The target is imidazole glycerol phosphate synthase subunit HisH.

Target sequence: MKVVVIDSGTGNLASARRGLEIAAGRAGLDAKVIASADPLDVRNADRIVLPGQGAFADCARGIAAIEGMRGAIEEGVAAGKPFLGICVGMQLMAERGLEHEGAPGFGWIKGEIAPISCPGLRLPQMGWNGLDFTSTGCVHPLLNGLQADDHAYFVHGYALRDGDQAQILATTEYGGPVVAMVASGNRAGTQFHVEKSQEVGLRILQNFMVWTPEGTSGS

Starting minibinder sequence: MNEELYFQISSIIYQASKGSKIKEGKEAANKFVDEEVGEIMKNENPTAEDFLKALEKLPRKVLLLPGGEELSDEEFEEAVEKLREEIKEVFEQ

Here is the predicted structure of the unmutated complex.
């Protein structure tokens, strides 16, 4: 199995790669995890991971600056390859981001990325926070073996707004419910840094490595 | 702000709170981190001593036993001393 961690110029590539390698080992999988900025590596991979940090528009521009990368991602996802977006990589799955002048996302997840509404609380949210699973999340393979009240590591000032409840797997409490995890078909994303979330994060990555979503057939 | 340092310090305190398996301990840890560690991180060059001093304010309920019981005074001081050692290691490279 080949897993590509996309190097779009941002994100903690080393932590993502290491977390996926450990997760594959725990799952008993013979997996090769590579970090790459080459669209051919995305086309040849069995699974796609997109990390990202910083502003939505900057991450979108980082992908656009690599000729053929957006196409390779979209074609891989359309072919049924499992996809995981991390932090801003999850945000790019939305319809658009509102930071600065705004920018379109991949449009896979309903809603837009907007500032967190949390009067009296500090932005960005930085630290460990608990996960509240939705009814969809409770039965989703990516959350197998996890419990409500498990904590993950968050660093973000923007989050998904006006999402589709059927696509939201988990929220976190930060001045109200804030979307923490999403999925639609073979596409999933975490607002938290799954690659830094220690045992909770490793369990989610292990679940991702064995995940067989609908649409992963060879068509 | 040094996000990697913040991650390392907050993780030490969060990990210490996991032993209780109750929400109250984790919430106390998160509040302590947000208020005390967050304030220290506003400085450009925080030192190990800044965090060691902040641990003097660590709420006892961060370190509850699995049933929600508090540690004895001796047990609590031993746990806090372990946290001090872990923080010093972050700065020692």
């Amino acid at each position: 199995m080949k897993v590509v961690v996309i190097d779009s110029g941002t994100g903690n590539l080393a932590s993502a790669r290491r977390g996926l390698e450990i997760a594959a080992g725990r799952a008993g999988l013979d997996a090769k995890v590579i970090a790459s900025a080459d669209p051919l590596d995305v086309r040849n991979a069995d699974r796609i991971v997109l990390p990202g940090q910083g502003a939505f528009a900057d991450c979108a521009r980082g992908i656009a600056a690599i000729e053929g990368m957006r196409g390779a991602i979209e074609e891989g996802v359309a072919a049924g390859k499992p996809f995981l977006g991390i932090c801003v990589g999850m945000q790019l799955m939305a319809e658009r981001g509102l930071e600065h002048e705004g920018a379109p996302g991949f449009g896979w997840i309903k809603g837009e990325i907007a500032p967190i509404s949390c009067p009296g609380l500090r932005l960005p949210q930085m630290g460990w926070n608990g996960l509240d699973f939705t009814s969809t999340g409770c039965v989703h393979p990516l959350l197998n073996g996890l419990q409500a009240d498990d904590h993950a590591y968050f660093v973000h000032g923007y989050a998904l707004r006006d999402g589709d409840q059927a696509q939201i797997l988990a929220t976190t409490e930060y001045g109200g419910p804030v979307v923490a995890m999403v999925a639609s078909g073979n596409r999933a994303g975490t607002q938290f840094h799954v690659e830094k979330s220690q045992e909770v994060g490793l369990r989610i990555l292990q679940n991702f490595m064995v995940w067989t979503p609908e649409g992963t057939s060879g068509s | 702000m040094n996000e990697e340092l913040y991650f390392q310090i907050s993780s030490i305190i969060y990990q210490a709170s996991k032993g209780s398996k109750i929400k109250e301990g984790k919430e106390a840890a998160n509040k302590f981190v947000d208020e005390e560690v967050g304030e220290i991180m506003k400085n450009e060059n925080p030192t190990a001593e800044d965090f060691l001093k902040a641990l003097e304010k660590l709420p006892r309920k961060v370190l509850l036993l699995p049933g929600g019981e508090e540690l004895s005074d001796e047990e609590f001081e031993e746990a806090v001393e372990k946290l001090r050692e872990e923080i010093k290691e972050v700065f020692e490279q």

All structures and binding effects described here are computed predictions, and none has been measured.

## Design 1: Phe7Met + Asn30Gly

In the starting binder, the first baseline, Phe7 on helix 1 rests against the target's Tyr153 and Lys196. Asn30 on helix 2 hydrogen-bonds to the backbone of target Trp128. With both replaced, the modelled interaction gets much weaker, and no reliable bound arrangement emerges. Losing either the ring or the hydrogen-bonding amide could be responsible.

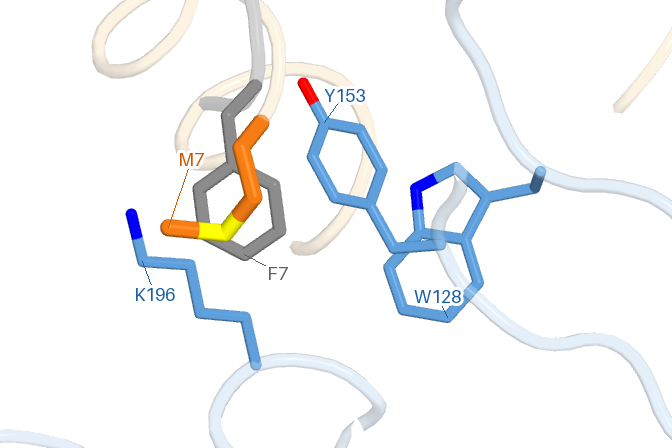
Phe7Met near target Trp128, Tyr153 and Lys196, with the old side chain gray, the new one orange and target residues blue. Throughout, dashed lines are the polar contacts of just the one model drawn; a bond that most other predictions lack is treated as absent in the text.

## Design 2: Tyr14Ile

Binder Tyr14, on helix 1, lies against the target's strand residues Trp128 and His151. Isoleucine makes the modelled interaction far weaker, leaving the binder's placement uncertain. A short, branched side chain probably cannot cover these rings as a flat aromatic one does.

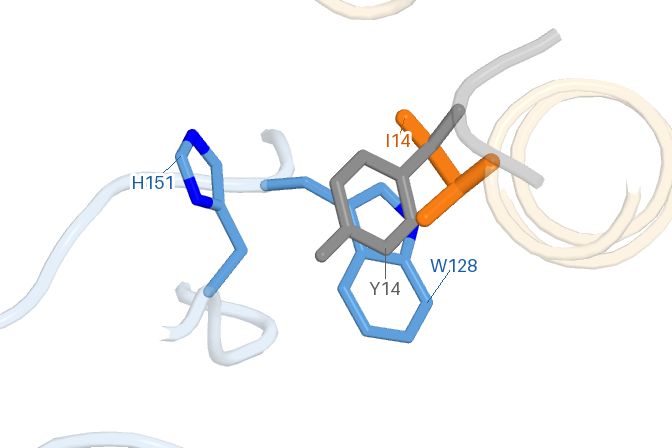
Tyr14Ile beside target Trp128 and His151.

## Design 3: Phe7Asp + Asp34Glu

This pair replaces the binder ring that meets target Tyr153 and Lys196, and lengthens the helix 2 acid that forms a salt bridge with target Arg122. The modelled interaction weakens sharply. No dependable complex is predicted, perhaps because aspartate puts a charge where a nonpolar ring sat, though this design cannot separate the substitutions.

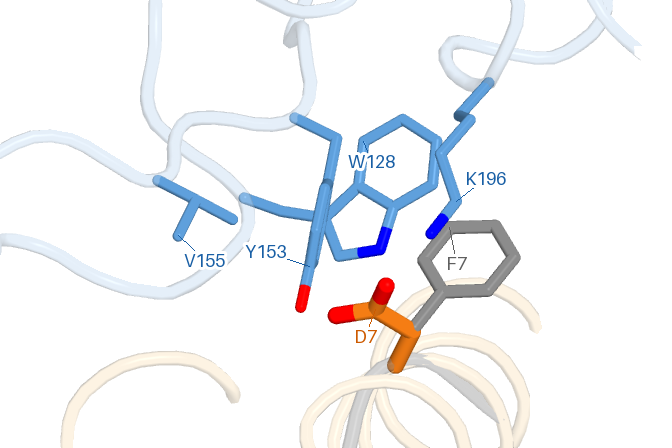
Phe7Asp laid onto the earlier design's pose, with target Trp128, Tyr153, Val155 and Lys196.

## Design 4: Phe7Tyr

Here a hydroxyl is added to the binder ring that contacts target Tyr153 and Lys196. The modelled interaction gets stronger. Tyr7 keeps that packing and gains a hydrogen bond to the backbone of Lys196, which likely anchors the ring against this target loop. This design becomes the baseline.

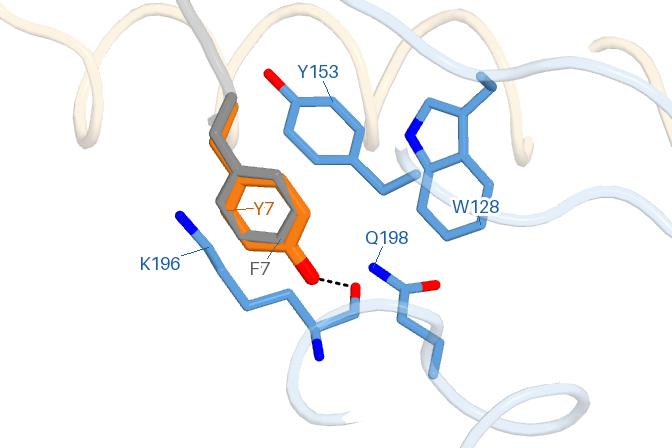
Phe7Tyr among target Trp128, Tyr153, Lys196 and Gln198.

## Design 5: Tyr7Met

Methionine replaces binder Tyr7, which touches target Tyr153 and Lys196 and bonds to the latter's backbone. The result is a much weaker modelled interaction, with no trustworthy placement. Flexible hydrophobic bulk appears insufficient here. Met7 alone could therefore account for design 1, leaving the effect of Gly30 unknown.

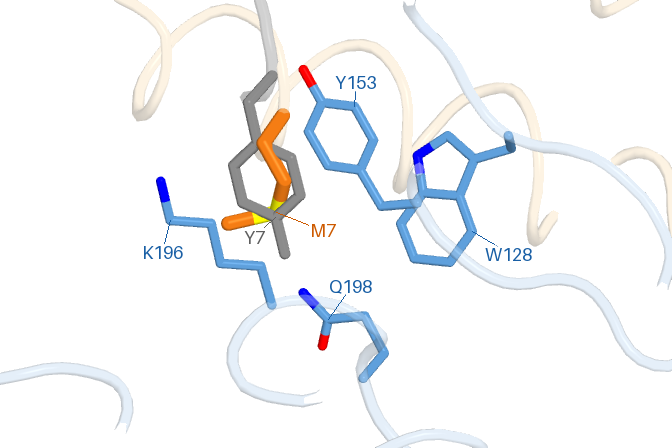
Tyr7Met with target Trp128, Tyr153, Lys196 and Gln198.

## Design 6: Asp34Glu

In the baseline, binder Asp34 makes a salt bridge and a backbone hydrogen bond with Arg122 on a target loop. Lengthening it leaves the modelled interaction about the same. Glu34 only grazes target Arg122 and Tyr174, so those bonds seem dispensable, and Asp7 is the likelier cause of design 3's result. The baseline keeps Asp34.

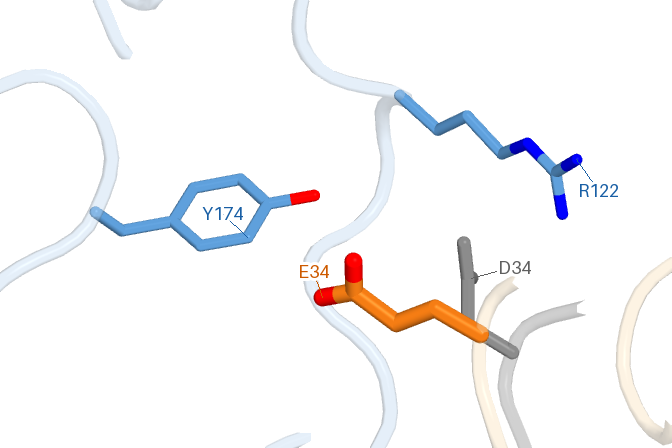
Asp34Glu near target Arg122 and Tyr174.

## Design 7: Tyr7Glu

An acid takes the place of the binder tyrosine lying against target Tyr153 and Lys196. The modelled interaction becomes far weaker, and the binder finds no convincing position. Glutamate could in principle pair with the lysine, but that apparently cannot replace the ring's packing.

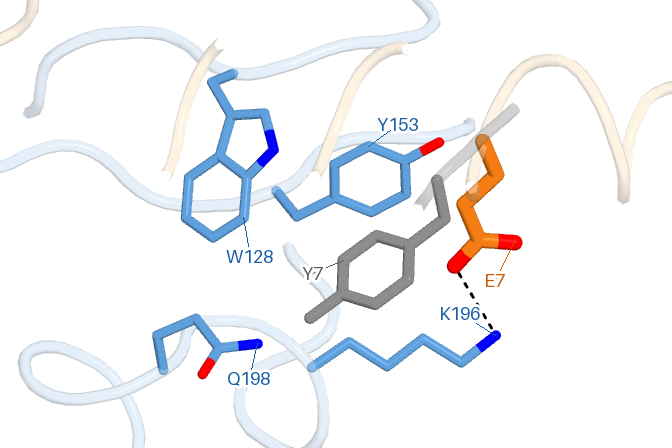
Tyr7Glu beside target Trp128, Tyr153, Lys196 and Gln198.

## Design 8: Tyr7Arg

Arginine offers a flat, hydrogen-bonding tip in place of binder Tyr7 and its contacts with target Tyr153 and Lys196. It greatly weakens the modelled interaction. No bound structure is predicted with confidence, plausibly because arginine is flexible and brings positive charge close to Lys196.

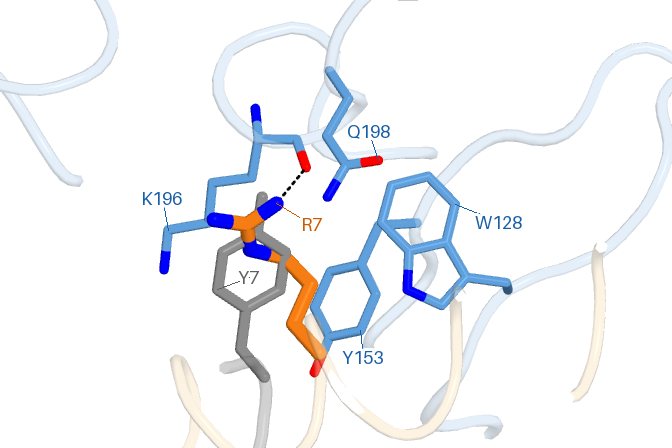
Tyr7Arg with target Trp128, Tyr153, Lys196 and Gln198.

## Design 9: Gln15Glu

Binder Gln15, on helix 1, leans on and hydrogen-bonds to Gln198 in a target loop. With an acid of similar shape, the modelled interaction is essentially unchanged. Glu15 only brushes Gln198, suggesting that the hydrogen bond contributes little. Gln15 stays in the baseline.

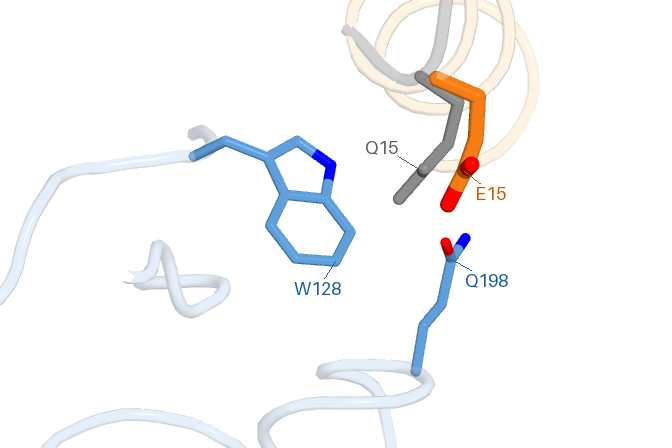
Gln15Glu near target Trp128 and Gln198.

## Design 10: Tyr7His

A smaller, more polar ring replaces binder Tyr7, which meets target Tyr153 and both the side chain and backbone of Lys196. The modelled interaction gets weaker. His7 preserves the packing and the backbone hydrogen bond, but binder Glu4 loses its salt bridge to Lys196. A ring seems enough to keep the binder seated, while the smaller surface or the lost bridge may explain the cost.

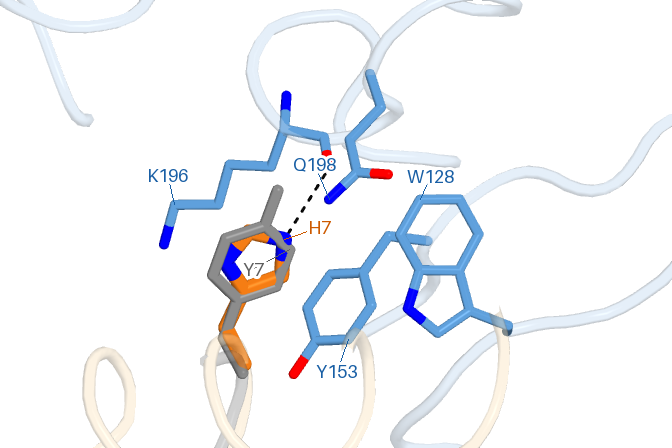
Tyr7His among target Trp128, Tyr153, Lys196 and Gln198.

## Design 11: Tyr7Lys

Lysine puts a long chain ending in an amine where binder Tyr7 contacts target Tyr153 and Lys196. A large drop in modelled interaction strength follows, with no reliable docking. Repulsion from Lys196 may contribute, but neutral and acidic replacements also fare badly, so the missing ring is the simpler explanation.

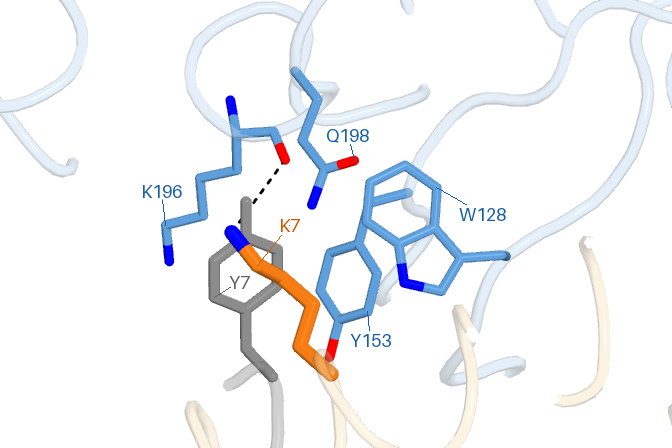
Tyr7Lys beside target Trp128, Tyr153, Lys196 and Gln198.

## Design 12: Glu4Gln + Ser10Met

On binder helix 1, Glu4 forms a salt bridge with target Lys196, and Ser10 lightly touches target Trp128 and Tyr153. Together, the substitutions make the modelled interaction much weaker. The binder adopts a different pose, in which Gln4 has no stable target contact and Met10 lies against target Met126. The lost charge, the added bulk or both may drive the shift.

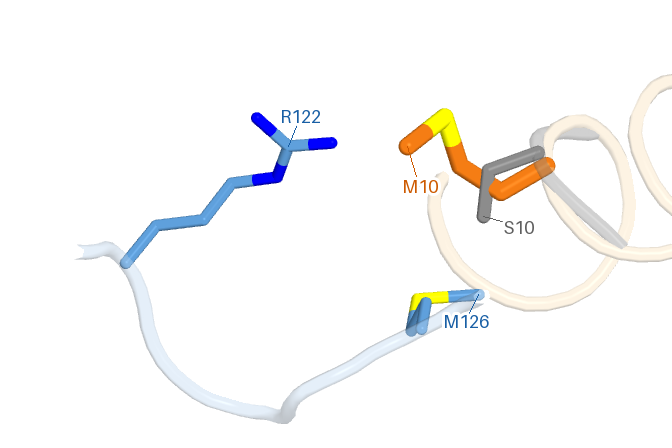
Ser10Met with target Arg122 and Met126, the old binder laid onto the new pose.

## Design 13: Ser10Asn + Tyr14Phe

Binder Ser10, at the fringe of target Trp128 and Tyr153, gains an amide, while binder Tyr14, against target Trp128 and His151, loses its hydroxyl. The modelled interaction strengthens. Asn10 lightly contacts target Met126, Gly127, Trp128 and Tyr153, and Phe14 retains the tyrosine's partners. Asparagine may fill the space better, or phenylalanine may avoid burying a polar group, but neither is tested alone. Both enter the baseline.

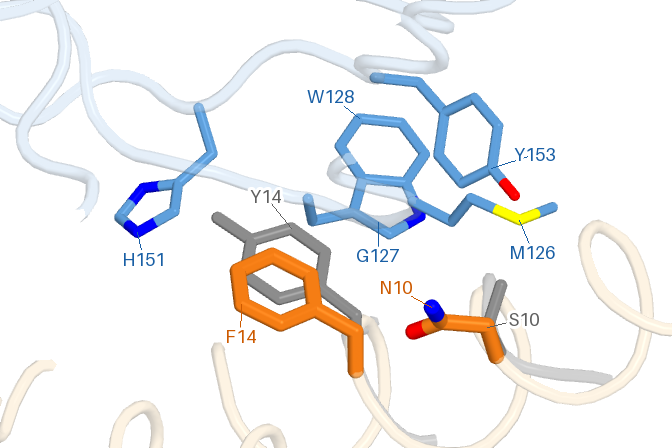
Ser10Asn + Tyr14Phe with target Met126, Gly127, Trp128, His151 and Tyr153.

## Design 14: Tyr6Leu + Gln15Thr

Binder Tyr6, on helix 1, rests on target Met126, while binder Gln15 hydrogen-bonds to target Gln198. With smaller residues at both positions, the modelled interaction is far weaker. Leu6 still meets Met126, but Thr15 makes no lasting target contact. Binder Glu3 also loses Met126, and binder Asn30 loses its bond to the Trp128 backbone. The interface seems to loosen broadly, and neither substitution can be singled out.

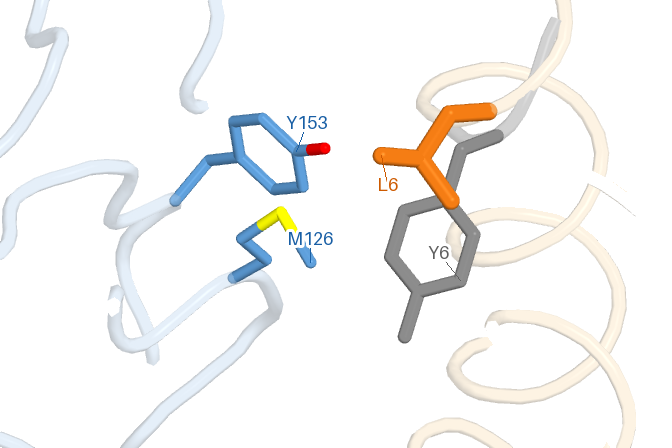
Tyr6Leu near target Met126 and Tyr153.

## Design 15: Lys26Ser

Binder Lys26, on helix 2, forms a salt bridge with target Asp149 and lies against target His151. Shortening it to serine yields a stronger modelled interaction. Ser26 gives up the bridge and only skims His151, so the contacts do not explain the gain. Possibly, immobilizing and desolvating the lysine costs more than the bridge returns. Ser26 is carried forward.

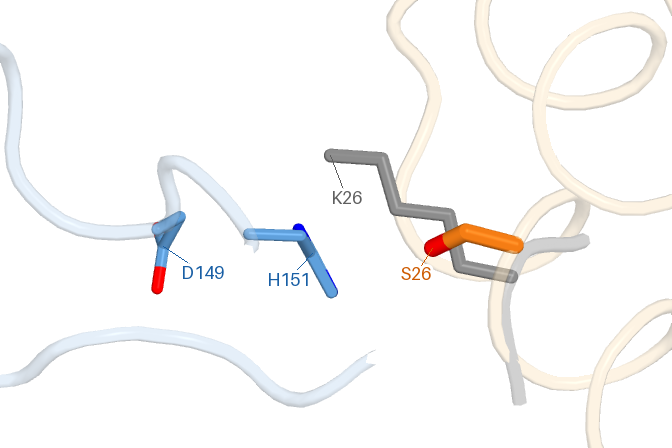
Lys26Ser beside target Asp149 and His151.

## The resulting binder

Design 15 is the best overall, carrying Phe7Tyr + Ser10Asn + Tyr14Phe + Lys26Ser. Its modelled interaction is much stronger than the starting binder's, and its interface is predicted with confidence.

Final sequence: MNEELYYQINSIIFQASKGSKIKEGSEAANKFVDEEVGEIMKNENPTAEDFLKALEKLPRKVLLLPGGEELSDEEFEEAVEKLREEIKEVFEQ

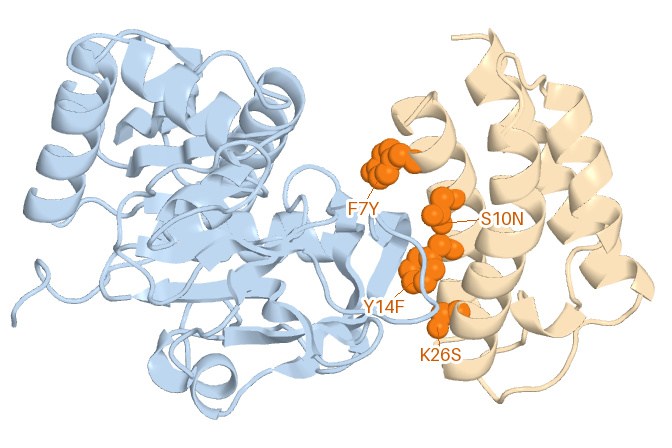
The final complex, with the target pale blue, the binder pale orange and side chains that differ from the start as orange spheres.

## What the target wants

The predictions favor a helix that presents aromatic rings to the target's strands and neighboring loop. Binder position 7 prefers tyrosine, which covers target Tyr153 and Lys196 and reaches the Lys196 backbone. Phenylalanine and histidine do less well, and methionine or charged residues are best avoided. Position 14 favors a ring over isoleucine against target Trp128 and His151, with Phe14 plus Asn10 the best combination tried.

Around these anchors, the favored design has binder Met1 and Tyr6 against target Met126, Ser11 and Asn30 hydrogen-bonding to target Trp128, and Glu4 paired with target Lys196. None of these binder residues is varied alone, so keeping them is prudent, as is avoiding Glu4Gln + Ser10Met and Tyr6Leu + Gln15Thr.

Other polar contacts appear to matter less. Binder positions 15 and 34, facing target Gln198 and Arg122, each accept glutamate. At position 26, the predictions prefer a small serine to a lysine bridged to target Asp149.